The target was a rhodanese-like domain-containing protein from the Bacteroidota/Chlorobiota group. Its binding site spanned helices and loops, with nonpolar side chains lying between basic and acidic patches.

Target sequence: MKIDNIDPHRFKALLETGEYELIDVRTKQEYDKARLDDCLLIDAYDSEFQENINKLDKEKKFLIYCRSGSRSMMTLQLMQMCGFKEAYDLKGGILSWSRQGFEVKK

Starting minibinder, 77 residues: MPKFKSKEEAVDYIIRDYASNLITQLMMFEIFLKEAIANLDEGDPTLPTPKEVIEIYKSNLKKSREVFIRRLKEALQ

Predicted complex (target, then binder):
Amino acid sequence: MKIDNIDPHRFKALLETGEYELIDVRTKQEYDKARLDDCLLIDAYDSEFQENINKLDKEKKFLIYCRSGSRSMMTLQLMQMCGFKEAYDLKGGILSWSRQGFEVKK
Amino acid sequence: MPKFKSKEEAVDYIIRDYASNLITQLMMFEIFLKEAIANLDEGDPTLPTPKEVIEIYKSNLKKSREVFIRRLKEALQ
């Protein structure tokens, strides 16, 4: 079982393998303004957030991010409790990603 | 919804799922509220105010309770 909070360089390297499903857990408004890439949006503000996470295929590999890392870190804890096999979140969120000079999609 | 062998099994699942969802919502609420408080200084317009976060939380609890009661009624019919 591989669940960890990882820095932007490592997150980018994993994303580039094409082996991971990218998930944004921010709001639609945040997603529309700027994002790491077009991806699945599962809003942590949604009353059905836990159900929406649980519908994911637990055998797949996931990369999770939010604005500053707090929402995605909680999401990792939920995924670990629900039996997901491999997931990482972006330490410092899209803010840290942008600060590294990595490309964002608008 | 999973398939259940009995009404008792369905009720057990529905109650446990509701309890788990409430815990998750409370933990996320703490995160959202703290983010909104911090944003009072930063002014990012894509984030809600603390008052709005509280109202979203109240609305979400109401929605979850309504779904929970509906599922119970369906399982008992």

Nothing was tested at the bench; all structures and binding effects came from a model. In the starting design, the first lead, binder helix 1 laid M27, M28, I31 and F32 across target A44, Y45, F49, S70, R71 and M74. Binder E35 paired with target R71, and binder E42 and D44 with target R67.

The first step was L47R, and this variant was predicted to keep its affinity. In a binder loop, the arginine touched target R67 as the leucine had, but brought like charges together, and binder D44 lost its salt bridge to R67. The contacts did not explain why this cost so little. L47 stayed.

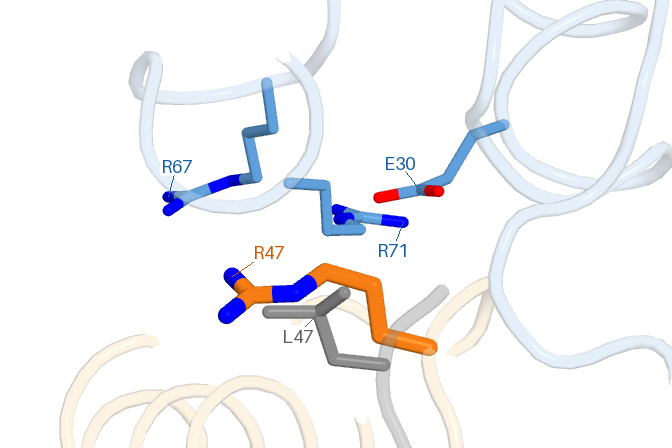
L47R beside target E30, R67 and R71, with the old side chain gray, the new one orange and target residues blue. Dashes in these pictures mark polar contacts in a single prediction; the text counts only contacts that most of the models share.

Binding-wise, the M27H variant was computed to be impaired. This helix 1 position still touched target M74, and binder M28 gained contact with target R71. A rigid, polar ring probably made a poorer partner for M74 than a flexible methionine. M27 stayed.

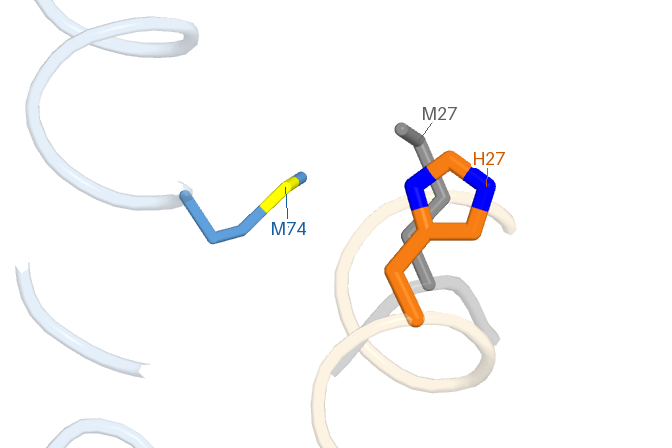
M27H beside target M74.

For E35N, predicted binding was greatly weakened relative to the current lead. The helix 1 glutamate had formed a salt bridge with target R71; with the shorter, neutral asparagine, the model could not place the binder reliably. The ion pair seemed important, and E35 stayed.

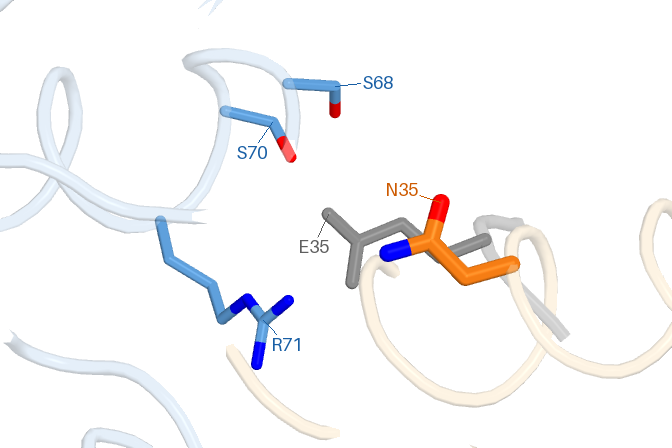
E35N with target S68, S70 and R71.

With N21R, the binder was expected to grip the target less well. In helix 1, N21 had only grazed target S47 and Q50. The arginine formed a salt bridge with target E51, but the binder's own R71 lost its bridge to E51, and binder T24 lost its packing against target Q50. The new pair apparently just displaced an old one, and N21 stayed.

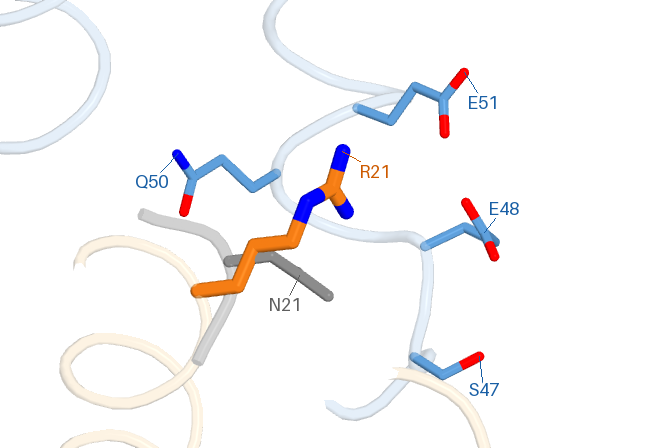
N21R with target S47, E48, Q50 and E51.

The I31Q variant was predicted to lose a great deal of affinity. From helix 1, isoleucine had nestled against target S70, R71 and M74, whereas glutamine kept only M74. A branched, nonpolar side chain likely filled this spot better than an amide, which is costly to shield from water. I31 stayed.

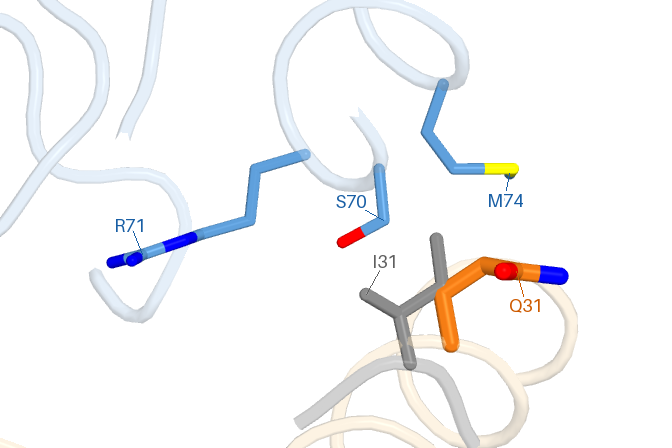
I31Q with target S70, R71 and M74.

The E35L variant's computed binding was severely impaired. Leucine had no charge to offer target R71 in place of the glutamate's salt bridge, and no dependable bound arrangement emerged. E35 stayed.

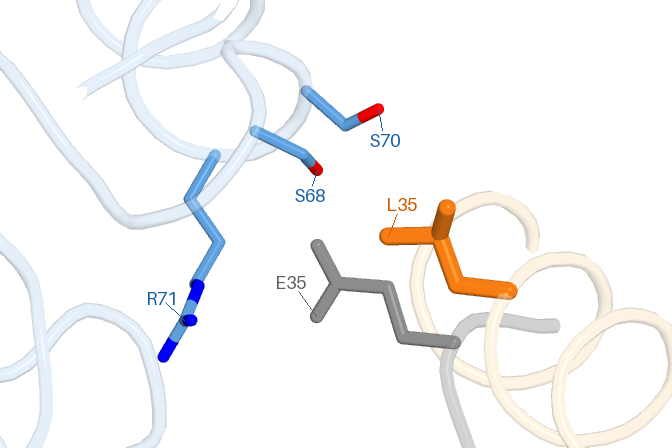
E35L with target S68, S70 and R71.

N60Q was predicted to bind far more weakly than the current lead. In binder helix 2, N60 had hydrogen-bonded to the backbone of target Y45 and rested against target S47. The variant's placement was too uncertain to read contacts from, but the extra methylene may have pushed the amide out of register with that backbone. N60 stayed.

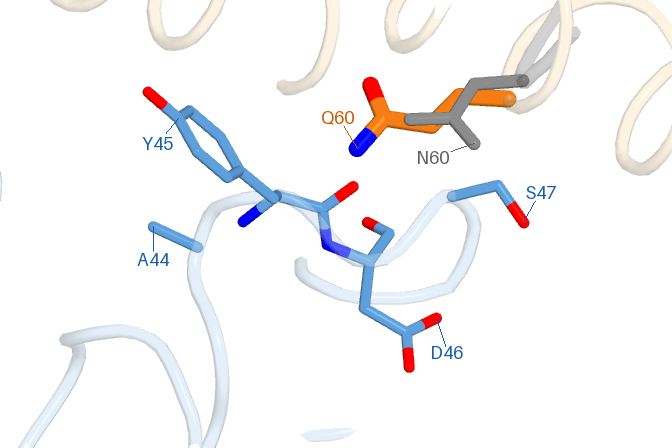
N60Q laid onto the earlier design's pose, with target A44, Y45, D46 and S47.

With V67K, the binder was expected to grip the target better. The helix 2 valine had made no lasting target contact, while lysine formed salt bridges with target E48 and E51. Binder K63 also settled against target S47, though binder R71 gave up its bridge to E51. Unlike N21R, this substitution engaged E48 too, which may have made the trade worthwhile. It became the current lead.

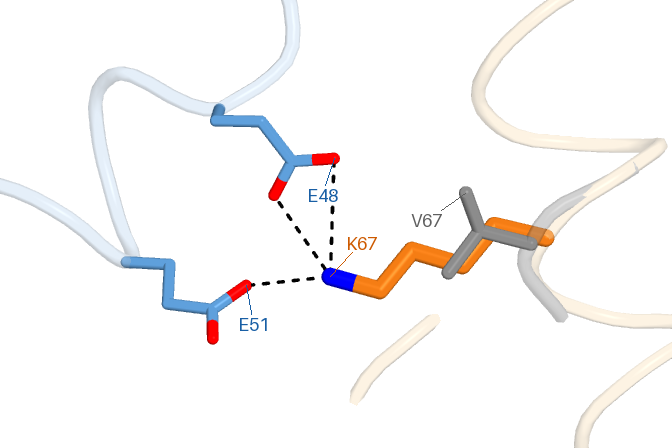
V67K with target E48 and E51.

The E35F variant was computed to lose affinity heavily. A bulky, neutral ring replaced the salt-bridge partner of target R71, and the model found no convincing way to seat the binder. Aromatic rings can interact with arginine, but that apparently did not compensate here. E35 stayed.

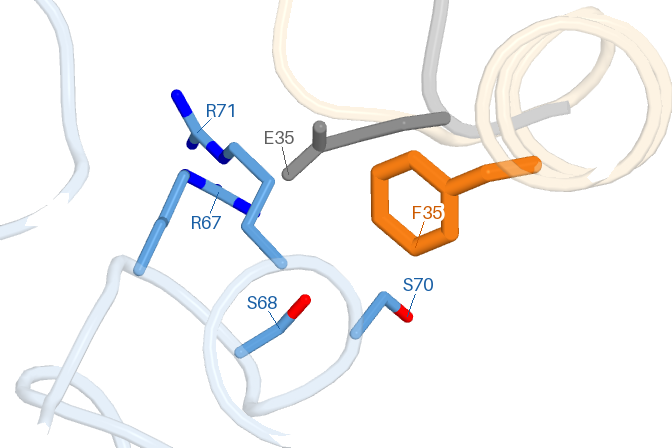
E35F with target R67, S68, S70 and R71.

Binding-wise, the K67H variant was predicted to be impaired. Histidine, shorter and mostly uncharged at neutral pH, only brushed target E51, where lysine had paired with E48 and E51. This acidic patch seemed to need reach and positive charge. K67 stayed.

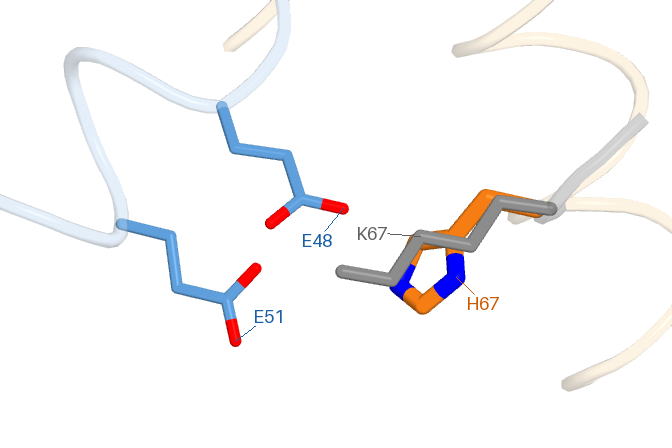
K67H with target E48 and E51.

For K67Q, modelled binding was weakened relative to the current lead. Glutamine hydrogen-bonded to target E48, but the lysine's salt bridges were gone. Binder K63 left target S47, while binder E35 gained packing against target R71. A neutral hydrogen bond appeared to be a poor replacement for ion pairing, and K67 stayed.

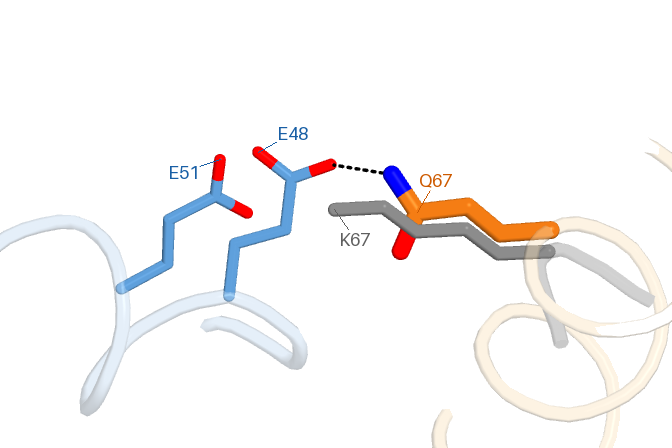
K67Q with target E48 and E51.

With F32W, the binder was expected to grip the target about the same. In helix 1, phenylalanine had touched target A44, Y45 and R71; tryptophan kept only Y45. Binder Q25 and T46 picked up target S47 and K33, respectively, while binder P48 and I56 left Y45 and binder K63 left S47. The larger ring seemed to reshuffle the interface without net benefit, so F32 stayed.

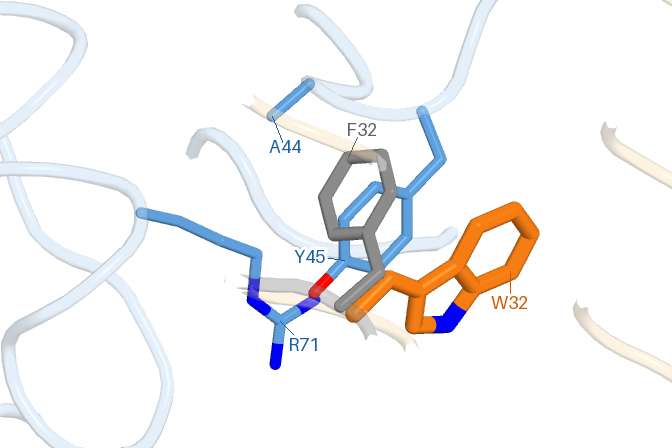
F32W with target A44, Y45 and R71.

The F32Q variant was predicted to gain affinity. Glutamine gave up the ring's contact with target R71, but stayed against target Y45 and hydrogen-bonded to the backbone of target A44. Binder M28, T46 and V53 gained contact with target R71, K33 and Y45, respectively. A slimmer side chain may have let the surfaces settle together. This became the current lead, carrying K67 and Q32.

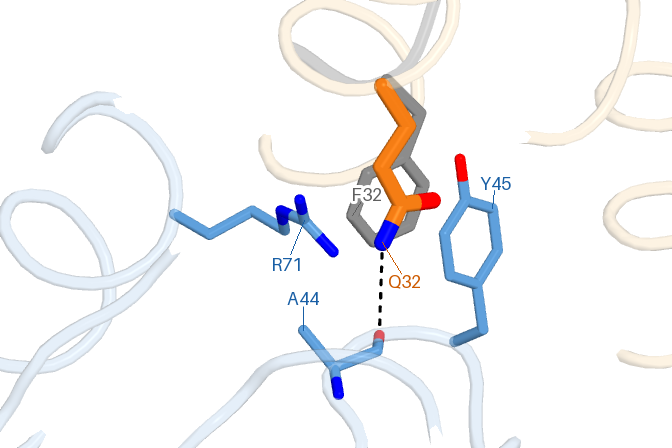
F32Q with target A44, Y45 and R71.

The E35P variant's computed binding was badly impaired. Proline lost the salt bridge to target R71 and held no persistent contact. Binder M28 also left R71, binder Q32 lost its hydrogen bond to target A44, and binder E42 its bridge to target R67. Proline probably distorted helix 1 as well as removing the charge. E35 stayed.

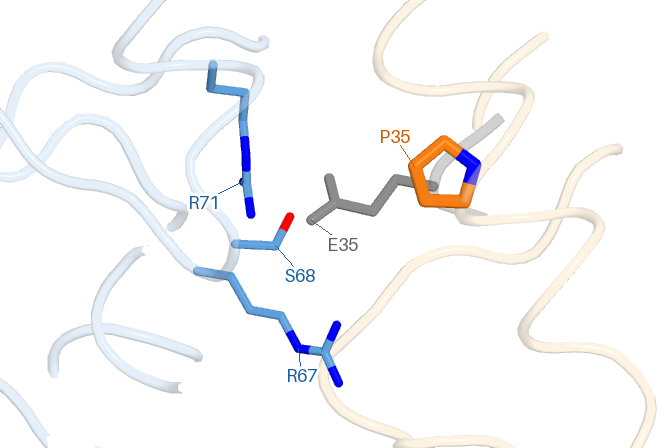
E35P with target R67, S68 and R71.

Q32S was predicted to bind more weakly than the current lead. Serine still touched target Y45 but lacked the hydrogen bond to the target A44 backbone, and binder V53 slipped off Y45. It was likely too small to fill the space. Q32 stayed.

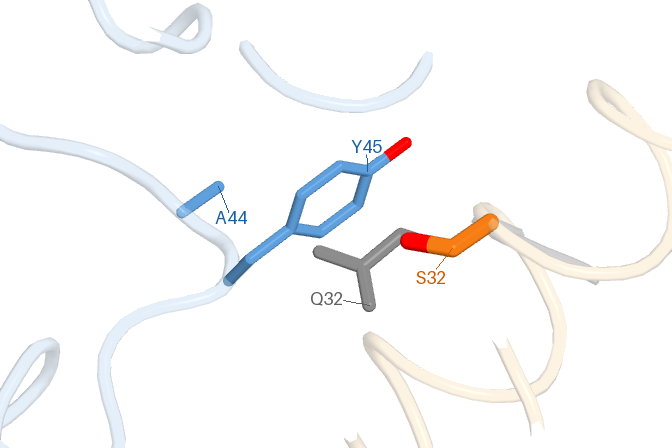
Q32S with target A44 and Y45.

With E35Q, the binder was expected to grip the target worse. Glutamine only skimmed target R67, S68 and R71, and the salt bridge was gone. Because it nearly matches glutamate in shape, this substitution pointed most directly to charge as what mattered. E35 stayed.

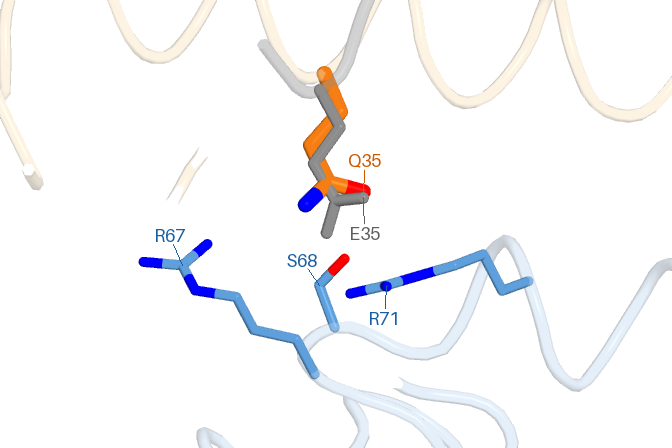
E35Q with target R67, S68 and R71.

The E35L variant, now made on the lead carrying K67 and Q32, was predicted to lose affinity. Leucine made only glancing contact with target R67, S68 and R71 in place of the salt bridge. The drop was milder than on the starting design, perhaps because the rest of the interface now held the binder in place. E35 stayed.

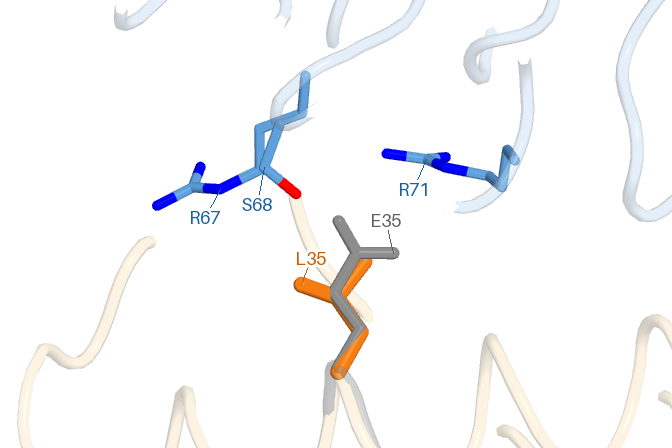
E35L with target R67, S68 and R71.

Binding-wise, the Q32L variant was computed to be improved. Leucine gave up the hydrogen bond to target A44 but lay against both target Y45 and R71. Binder T46 and K63 lost contact with target K33 and S47, respectively. The hydrogen bond was thus dispensable, and medium size seemed to be what glutamine and leucine shared, with nonpolar packing plausibly giving leucine the edge. This became the current lead.

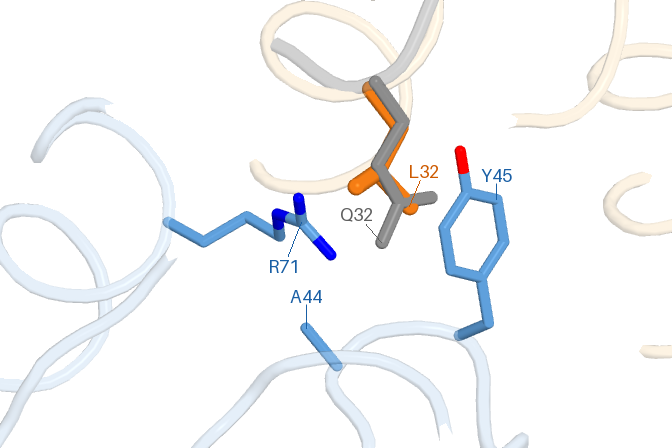
Q32L with target A44, Y45 and R71.

That lead was the best design overall, differing from the start by V67K and F32L. It was predicted to bind far better than the starting design, with a confidently modelled interface.

Final sequence: MPKFKSKEEAVDYIIRDYASNLITQLMMFEILLKEAIANLDEGDPTLPTPKEVIEIYKSNLKKSREKFIRRLKEALQ

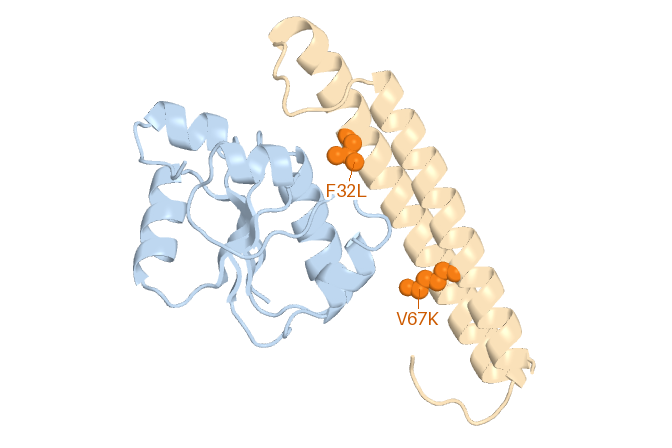
The whole final complex, with the target pale blue, the binder pale orange and side chains that differ from the start as orange spheres.

For this target, the predictions favored a nonpolar helix face flanked by complementary charges. Binder M27 and I31 suited the surface around target M74, alongside the unvaried M28. Binder position 32, against target Y45 and R71, did best with medium-sized leucine, followed by glutamine; aromatic rings and serine did less well. Binder position 35 called for glutamate opposite target R71, position 67 for lysine opposite target E48 and E51, and position 60 for asparagine at the target Y45 backbone. Binder S20 and T24 at target Q50, and E42 and D44 at target R67, also contributed contacts but were never varied. The predictions argued against removing the charge at binder 35 or 67, putting polar side chains at 27 or 31, lengthening the amide at 60, placing proline within helix 1, or adding a salt bridge that merely displaced another.